The target was a nonstructural protein from unclassified Microviridae, with this sequence: MILTIVATRDIKANAFAQPQFVQNIGHYMRAFSDEVNRKDENNLLWKHPEDFEIYELGKYDDNTAEFILHDKPKQLGVATNYVITKQ

The starting antibody Fv, numbered sequentially along each chain, was: VH: EVQLVESGGGVVQPGGSLRLSCAASGFTLSKYYMHWVRQAPGKGLEWVSVILVGRGAMYYADSVKGRFSISRDDSKNSLYLQMNSLRTEDTALYYCAKEREIDYSSTDPDGYIMDVWGQGTTVTVSS VL: QSVLTQPPSASGTPGQRVTISCSGSSSNIGLGGANWYQQLPGTAPKLLIYSNKKRASGVPDRFSGSKSGTSASLAISGLQSEDEADYYCAAMDNKLRGVFGGGTKLTVL

Predicted complex (target, then binder):
Amino acid sequence: MILTIVATRDIKANAFAQPQFVQNIGHYMRAFSDEVNRKDENNLLWKHPEDFEIYELGKYDDNTAEFILHDKPKQLGVATNYVITKQ
Amino acid sequence: EVQLVESGGGVVQPGGSLRLSCAASGFTLSKYYMHWVRQAPGKGLEWVSVILVGRGAMYYADSVKGRFSISRDDSKNSLYLQMNSLRTEDTALYYCAKEREIDYSSTDPDGYIMDVWGQGTTVTVSS
Amino acid sequence: QSVLTQPPSASGTPGQRVTISCSGSSSNIGLGGANWYQQLPGTAPKLLIYSNKKRASGVPDRFSGSKSGTSASLAISGLQSEDEADYYCAAMDNKLRGVFGGGTKLTVL
């Protein structure tokens, strides 16, 4: 199967977190949005969403062990996109 | 046996407010992503809003953001759409829709698969 | 203005094969795939195809879907008079919003 390689970037640290291999990018995006909105003083995504971005790095074929990487990370979104508008 | 029944539509003047309801039967509403979708007379479908399971994060179309509020009441197994500052372009038939159960073991694309729809409730915004 | 682009109309005669295109982007169809809904006159939409190519329960196998890159296609083989309806493609985008095509009115001649 083809897995999508994703990583979160911390702009303030100028570093990418350890990449994840995801079977379903749609499920990943939903889970990411939930984490952005999880109120917890230890959750930096909730406290400082403006500091975080998510990227797709490429694909991984687990039948052949082939990586098909983008020439450069492709930005999927910024964490502030997922902050819910309160009423 | 799975059903959604919308209600609360009516005629309202611009600037007014209206609250739509969607009663679910045959399933537990809070276990599924729930959507509102509207259709203006003679026009196509326009997605309006979603409420997610668990923490209940909510997302809105740009056209209604800041004016509409989606919510649910688990004790009544019901979904709601509070519509404020209504405009004539909000005139439409409003559907609620249930998203298909997410299969976390599947690699198939899974992006807002709305498998059960109500029959809709009509909202008319006119002077 | 629809985020997903469909032809406004399509037509065919009984027994023919008809295809309806849906053009999207990497931020919607390319992300979470495409779904298709059928809307018969005067009725609510009904899920027809999901996850690009899977048929919903009770949908005849003459309906099929496919995806190529950021575009999706619905095919109806053995066209019948009851297939006359509006057809919508749909997707989830990268901001977790739903998006629909403008719809295609299919006429069976």
């Amino acid at each position: 199967m083809i897995l999508t390689i994703v990583a979160t970037r911390d702009i303030k640290a100028n570093a990418f977190a350890q990449p994840q291999f995801v079977q379903n990018i749609g499920h990943y995006m939903r889970a990411f949005s939930d984490e952005v909105n999880r109120k917890d003083e230890n959750n930096l995504l909730w406290k400082h969403p403006e500091d975080f971005e998510i990227y797709e790095l490429g694909k991984y074929d687990d039948n052949t062990a082939e990586f098909i990487l983008h020439d450069k990370p492709k930005q999927l979104g910024v964490a502030t996109n997922y902050v819910i508008t309160k009423q | 046996e799975v059903q959604l029944v919308e209600s609360g539509g009516g005629v309202v003047q611009p600037g007014g407010s209206l609250r739509l309801s969607c009663a679910a039967s045959g399933f537990t509403l809070s276990k599924y992503y729930m959507h509102w979708v509207r259709q203006a007379p003679g026009k196509g479908l326009e997605w309006v809003s979603v409420i997610l399971v668990g923490r209940g994060a909510m997302y809105y179309a740009d056209s209604v953001k800041g004016r509409f509020s989606i919510s649910r009441d688990d004790s009544k197994n019901s979904l709601y759409l509070q519509m404020n500052s209504l405009r004539t372009e909000d005139t439409a038939l409003y559907y609620c829709a249930k998203e298909r159960e997410i299969d976390y073991s599947s690699t198939d694309p899974d992006g807002y698969i709305m498998d059960v729809w109500g029959q809709g409730t009509t909202v008319t915004v006119s002077s | 203005q629809s985020v997903l682009t469909q032809p406004p109309s399509a037509s065919g005669t009984p027994g023919q094969r008809v295809t309806i295109s849906c053009s999207g982007s990497s931020s919607n169809i390319g992300l979470g795939g495409a779904n298709w809904y059928q809307q018969l006159p005067g009725t609510a939409p009904k899920l027809l195809i999901y996850s690009n190519k899977k048929r919903a329960s009770g949908v005849p196998d003459r309906f099929s879907g496919s995806k190529s890159g950021t575009s999706a296609s619905l095919a109806i083989s053995g066209l019948q008079s009851e297939d006359e309806a509006d057809y919508y493609c749909a997707a989830m985008d990268n901001k977790l919003r739903g998006v629909f095509g403008g719809g295609t009115k299919l006429t069976v001649l």

All structures and binding effects described here were computed, and none were measured.

The first mutant, heavy M58->P with heavy I102->M, was expected to leave binding about where it was. Proline in CDR-H2 only grazed target I84, as methionine had. In CDR-H3, the new methionine took over isoleucine's packing against target H27 and R30, and heavy D110 picked up a backbone hydrogen bond to that arginine. These largely equivalent contacts left the starting design as the parent sequence.

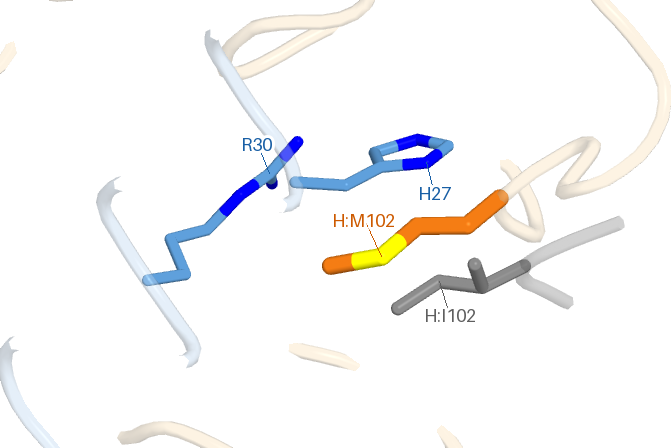
Heavy I102->M beside target H27 and R30, with the old side chain in gray, the new one in orange and target residues in blue. Each close-up shows one of several predicted models, with close polar atoms joined by dashes; some don't hold up in repeat predictions, and the text doesn't count them.

For heavy R55->V with heavy P109->R, predicted affinity was lower than that of the parent sequence. Heavy R55 had rested against target R38, while heavy P109 had brushed target N24. The mutant could not be placed on the target with confidence, so the cause stayed unclear, and both mutations were dropped.

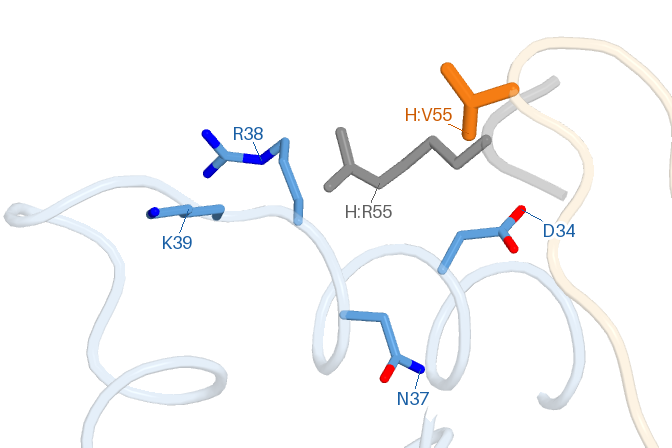
Heavy R55->V with target D34, N37, R38 and K39.

With heavy Y33->E and heavy I102->M in place, predicted binding rose. The CDR-H1 tyrosine had packed against R30, on a target helix. Glutamate kept that packing and added a salt bridge, while the methionine again lay against target H27 and R30. Pairing an acid with the arginine was the likelier source of the gain, though neither mutation was tested alone. Both entered the parent sequence.

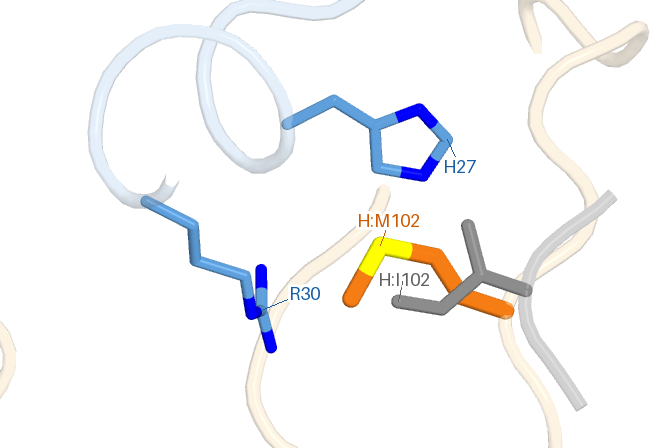
Heavy I102->M next to target H27 and R30.

Heavy Y112->S was strongly unfavorable for predicted binding and was discarded. This CDR-H3 tyrosine had packed against target R30, and with serine no reliable binding pose emerged. The large ring may have supported the arginine, the shape of its own loop, or both, in a way that a small serine could not.

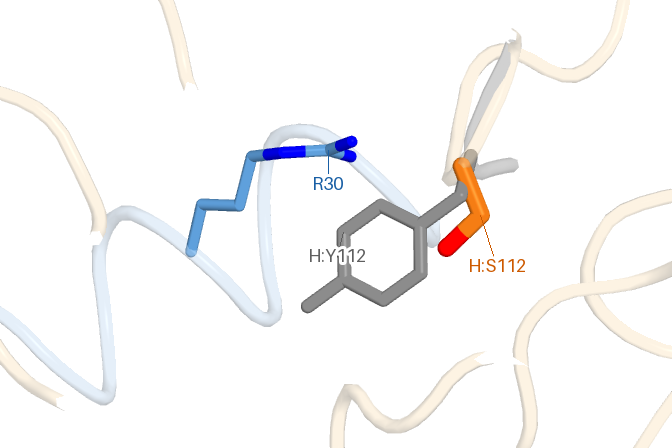
Heavy Y112->S near target R30, with the mutant laid onto the earlier design's pose.

The computed verdict on heavy E33->F with light L96->M was greatly reduced binding. The glutamate had formed a salt bridge with target R30, and the CDR-L3 leucine had nestled against target M29 and Y82. The mutant's position was too uncertain to read new contacts. Phenylalanine could not supply the lost charge, and flexible methionine may have fitted less well than leucine, so either could have contributed. Neither was kept.

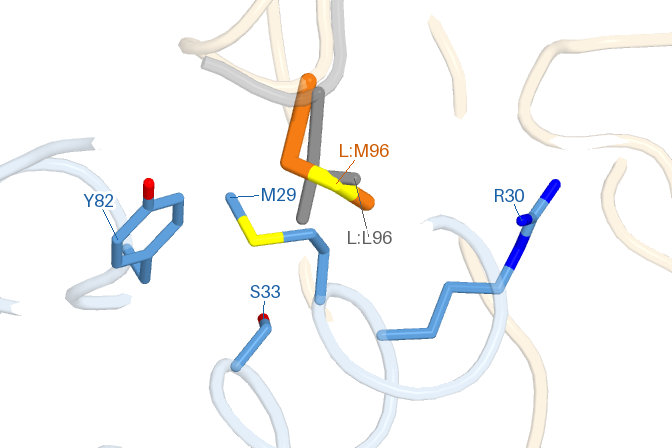
Light L96->M among target M29, R30, S33 and Y82, with the mutant laid onto the earlier design's pose.

The light K95->R mutant showed enhanced binding in the prediction. Lysine in CDR-L3 had only skimmed target N81 and Y82, whereas arginine packed against N81 and hydrogen-bonded to it. Both residues are positive, so the benefit probably came from arginine's longer reach and broad, flat hydrogen-bonding tip. It joined the parent sequence.

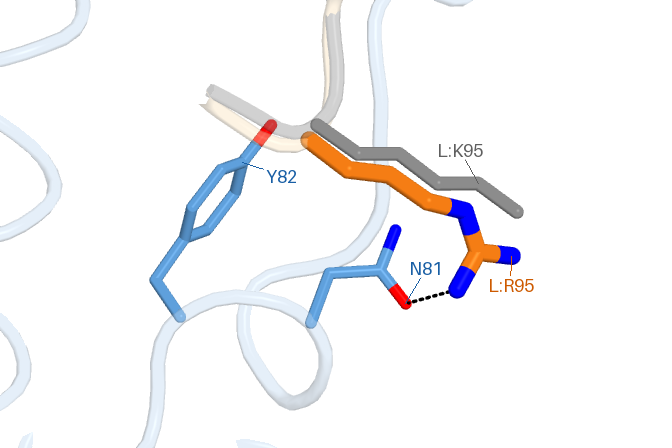
Light K95->R alongside target N81 and Y82.

Heavy E99->Q was expected to leave binding essentially as it was. The CDR-H3 glutamate had made a salt bridge with target R30, which the neutral glutamine scarcely reached, and light R95 also lost its packing on target N81. The bridge seemed dispensable here, perhaps because heavy E33 still offered the arginine a negative partner. The parent sequence kept E99.

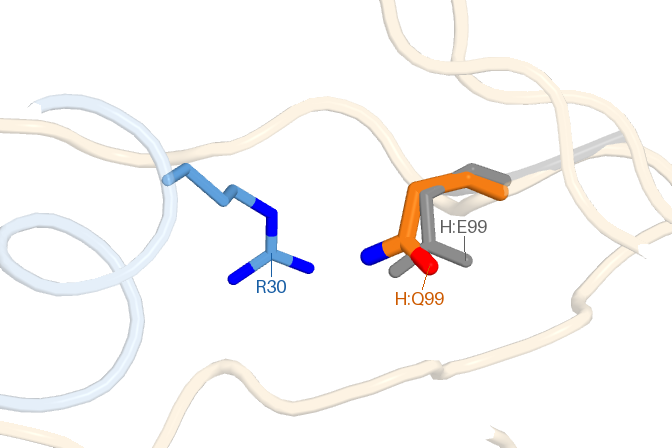
Heavy E99->Q near target R30.

Heavy A57->N gave higher predicted affinity than the parent sequence. The CDR-H2 alanine had simply packed against target I84. Asparagine kept that contact, added packing on target N37, and hydrogen-bonded to target D34 and the backbone of target S33. Nearby, heavy R55 lost a backbone hydrogen bond to D34 but also escaped a close approach to the like-charged target R38, and heavy Y59 lost its bond to S33. A small amide appeared to suit this polar stretch of helix, and it was carried forward.

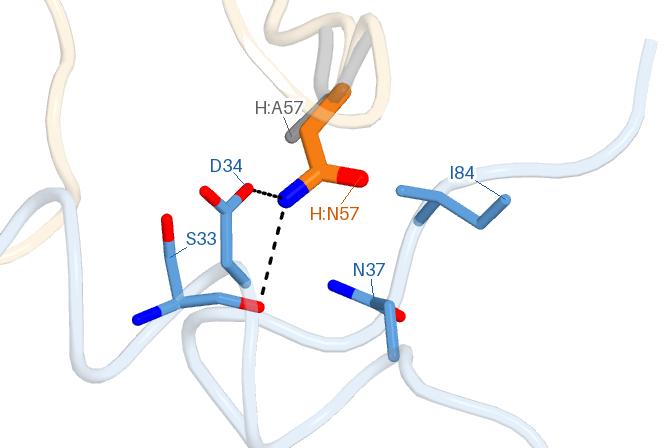
Heavy A57->N with target S33, D34, N37 and I84.

With heavy D110->Y and light L31->F in place, modelled binding fell sharply. The CDR-H3 aspartate had hydrogen-bonded to target H27. Tyrosine gave up that bond, spread over target N24, G26, H27 and R30, and hydrogen-bonded to R30, while heavy G111 lost its backbone bond to the arginine. In CDR-L1, phenylalanine extended leucine's contact with target I25 to M29 and L76. The broader contacts did not explain the loss, though the bulky rings may have crowded the site. Both were rejected.

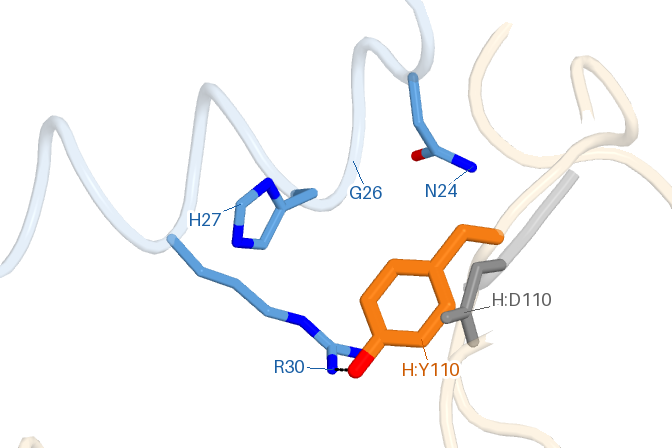
Heavy D110->Y against target N24, G26, H27 and R30.

Heavy Y59->L with light S26->G was predicted to be unfavorable, and the pair was set aside. The CDR-H2 tyrosine had packed against target Y82 and hydrogen-bonded to its backbone. Leucine, shorter and lacking a hydroxyl, made no lasting contact, and heavy G111 again lost its backbone bond to target R30. Light position 26 only brushed target K74 before and after, which made the missing tyrosine the more plausible cause.

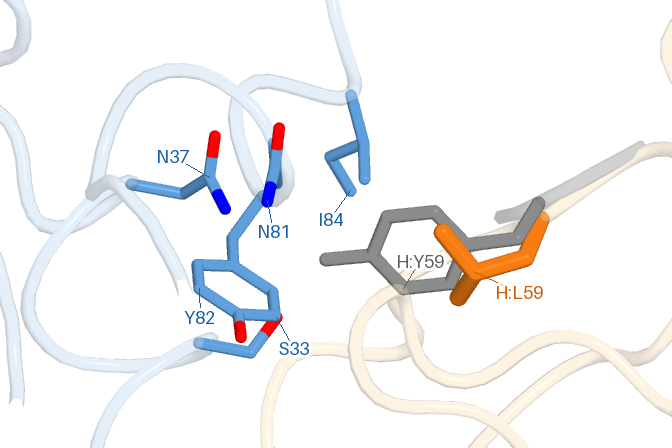
Heavy Y59->L with target S33, N37, N81, Y82 and I84.

The next mutant combined heavy R55->N, M58->P and D110->N with light G32->L, and the computed verdict was improved binding. Leucine in CDR-L1 packed against target I25, where glycine had made no steady contact. Proline now settled against target I84, and light M92 gained packing on target R30.

There were losses too. Heavy N55 gave up the old arginine's contacts with target D34, N37 and R38, and heavy N110 kept a backbone bond to R30 but let go of target H27. Heavy M102 also left H27, while heavy N57 and G111 lost their bonds to target S33 and R30, respectively. Better hydrophobic packing may have outweighed all this, but no single mutation could be credited. The whole set passed into the parent sequence.

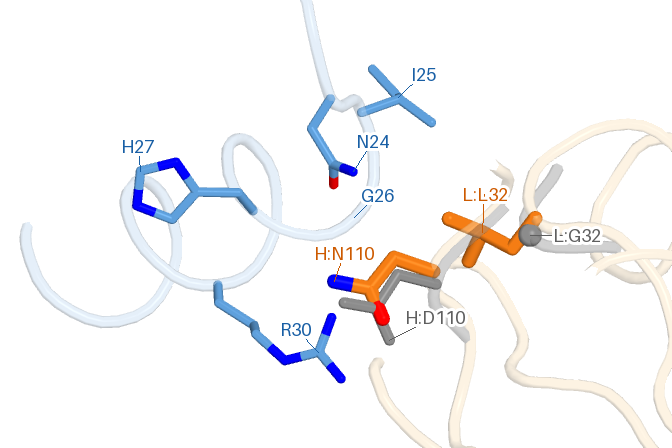
Heavy D110->N and light G32->L with target N24, I25, G26, H27 and R30.

The heavy S106->D mutant had diminished predicted binding and was not retained. Serine and aspartate made the same backbone hydrogen bond from CDR-H3 to target N24, so the new charge found no partner. Elsewhere, heavy M102 regained packing on target H27, and light R95 lost its hydrogen bond to target N81. The local contacts offered no clear explanation.

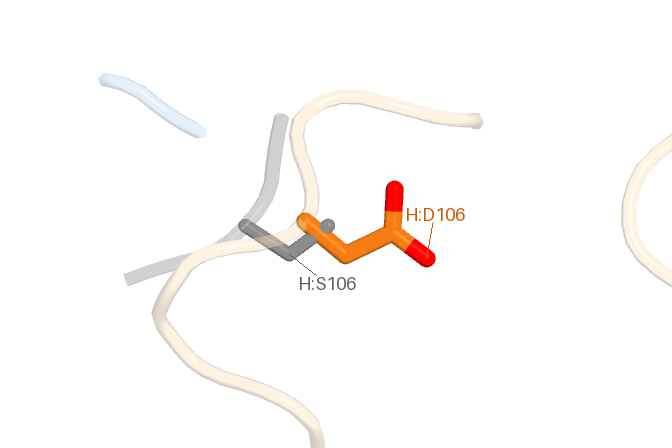
Heavy S106->D, with no target residue close enough to be drawn.

Heavy E33->Y with heavy E99->D was expected to weaken binding considerably. Both glutamates had formed salt bridges with target R30. Tyrosine kept only the packing, and the shorter aspartate no longer held a contact, while light L32 slipped off target I25. Since losing the E99 bridge alone had been tolerated, the result suggested that R30 needed an acid within reach. Both glutamates stayed.

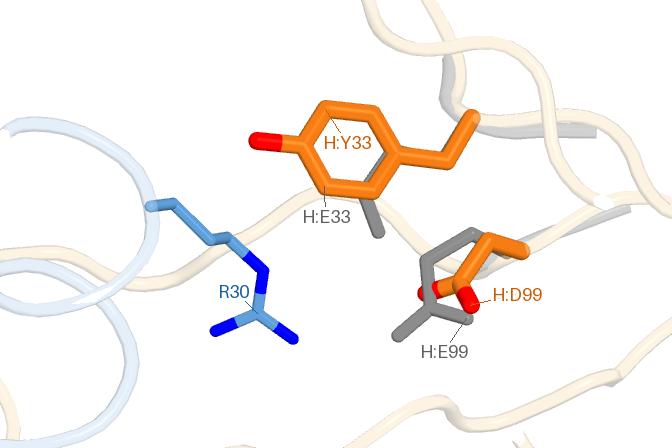
Heavy E33->Y and heavy E99->D around target R30.

For heavy S106->K with heavy D108->G, predicted affinity came out below that of the parent sequence. Both original residues had made backbone hydrogen bonds to N24, in a target loop. Lysine only grazed target Q23 and N24, and glycine bonded backbone to backbone with Q23 instead. Heavy N110 gained packing on N24, but heavy E99 lost its salt bridge to target R30. The pair may have unsettled the tip of CDR-H3, and it went no further.

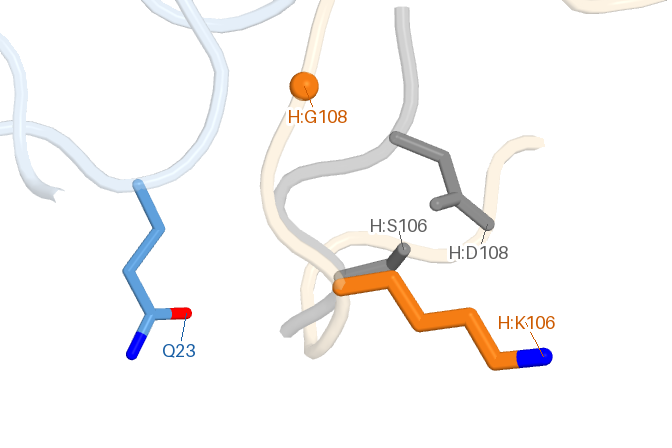
Heavy D108->G and heavy S106->K near target Q23.

With heavy D103->L and light M92->Q in place, computed binding dropped steeply. In CDR-H3, a faint contact with target N24 became an equally faint one with target H27. In CDR-L3, methionine's packing against target R30 gave way to a hydrogen bond from glutamine. Nonpolar contact with the arginine may have been worth more than that bond, but the whole pose shifted, making blame hard to assign. Both mutations were left behind.

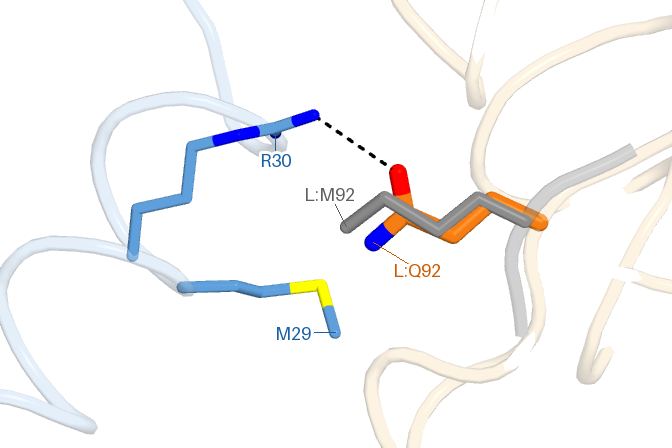
Light M92->Q beside target M29 and R30.

Heavy P109->D with light A56->P was favorable for predicted binding. The CDR-H3 proline had made no steady contact, whereas aspartate formed a backbone hydrogen bond to target N24. Light position 56, in CDR-L2, stayed clear of the target with either residue. Meanwhile, heavy D108 lost its own bond to N24, heavy M102 its packing on target R30, and light R95 its hydrogen bond to target N81. Replacing proline frees a backbone NH and may have let the loop fit better, but the contacts alone did not account for the gain. Both mutations were kept.

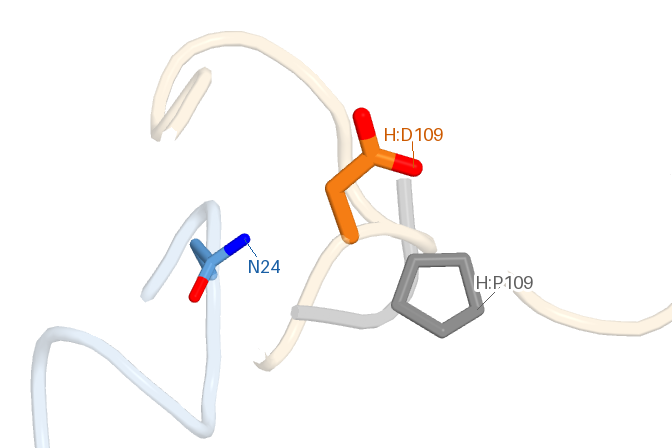
Heavy P109->D next to target N24.

That mutant was the best design overall, with a confidently modelled interface and far better predicted binding than the start. It carried heavy Y33->E, R55->N, A57->N, M58->P, I102->M, P109->D and D110->N, together with light G32->L, A56->P and K95->R.

Its sequence was: VH: EVQLVESGGGVVQPGGSLRLSCAASGFTLSKYEMHWVRQAPGKGLEWVSVILVGNGNPYYADSVKGRFSISRDDSKNSLYLQMNSLRTEDTALYYCAKEREMDYSSTDDNGYIMDVWGQGTTVTVSS VL: QSVLTQPPSASGTPGQRVTISCSGSSSNIGLLGANWYQQLPGTAPKLLIYSNKKRPSGVPDRFSGSKSGTSASLAISGLQSEDEADYYCAAMDNRLRGVFGGGTKLTVL

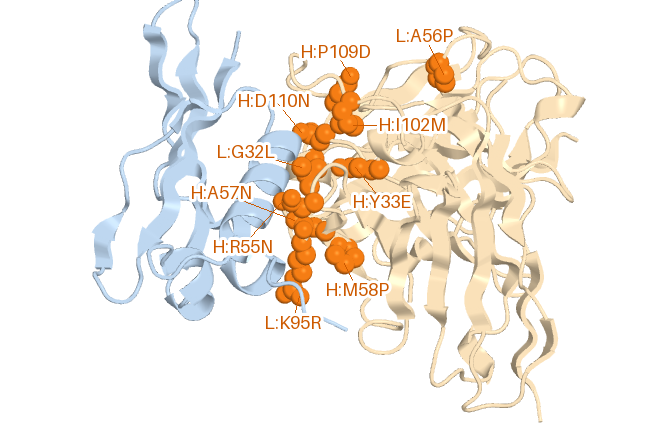
The final complex, with the target in pale blue, the binder in pale orange and the side chains that differ from the start as orange spheres.

Taken together, the predictions favored a binder built around target R30, with glutamates at heavy 33 and 99 to meet its charge and methionine at light 92 to pack against it. The glutamate at 99 could give way to glutamine while heavy E33 remained. Tyrosine at heavy 112 was far preferable to serine, even though it was not among the final contacts.

Around that center, the favored designs covered target I25, M29, L76 and Y82 with leucines at light 31, 32 and 96, and met target Y82 and I84 with heavy Y59 and P58. The polar edges suited hydrogen-bonding side chains, with asparagine at heavy 57 for target D34 and arginine at light 95 for target N81. CDR-H3 held target Q23 and N24 largely through backbone hydrogen bonds.

The predictions argued against leaving R30 without an acid in reach, shrinking the tyrosines at heavy 59 or 112, placing a charge at heavy 106, or putting aromatic rings at heavy 110 and light 31 together. Several of these preferences came from mutations made in combination, so they were less certain than those from single changes.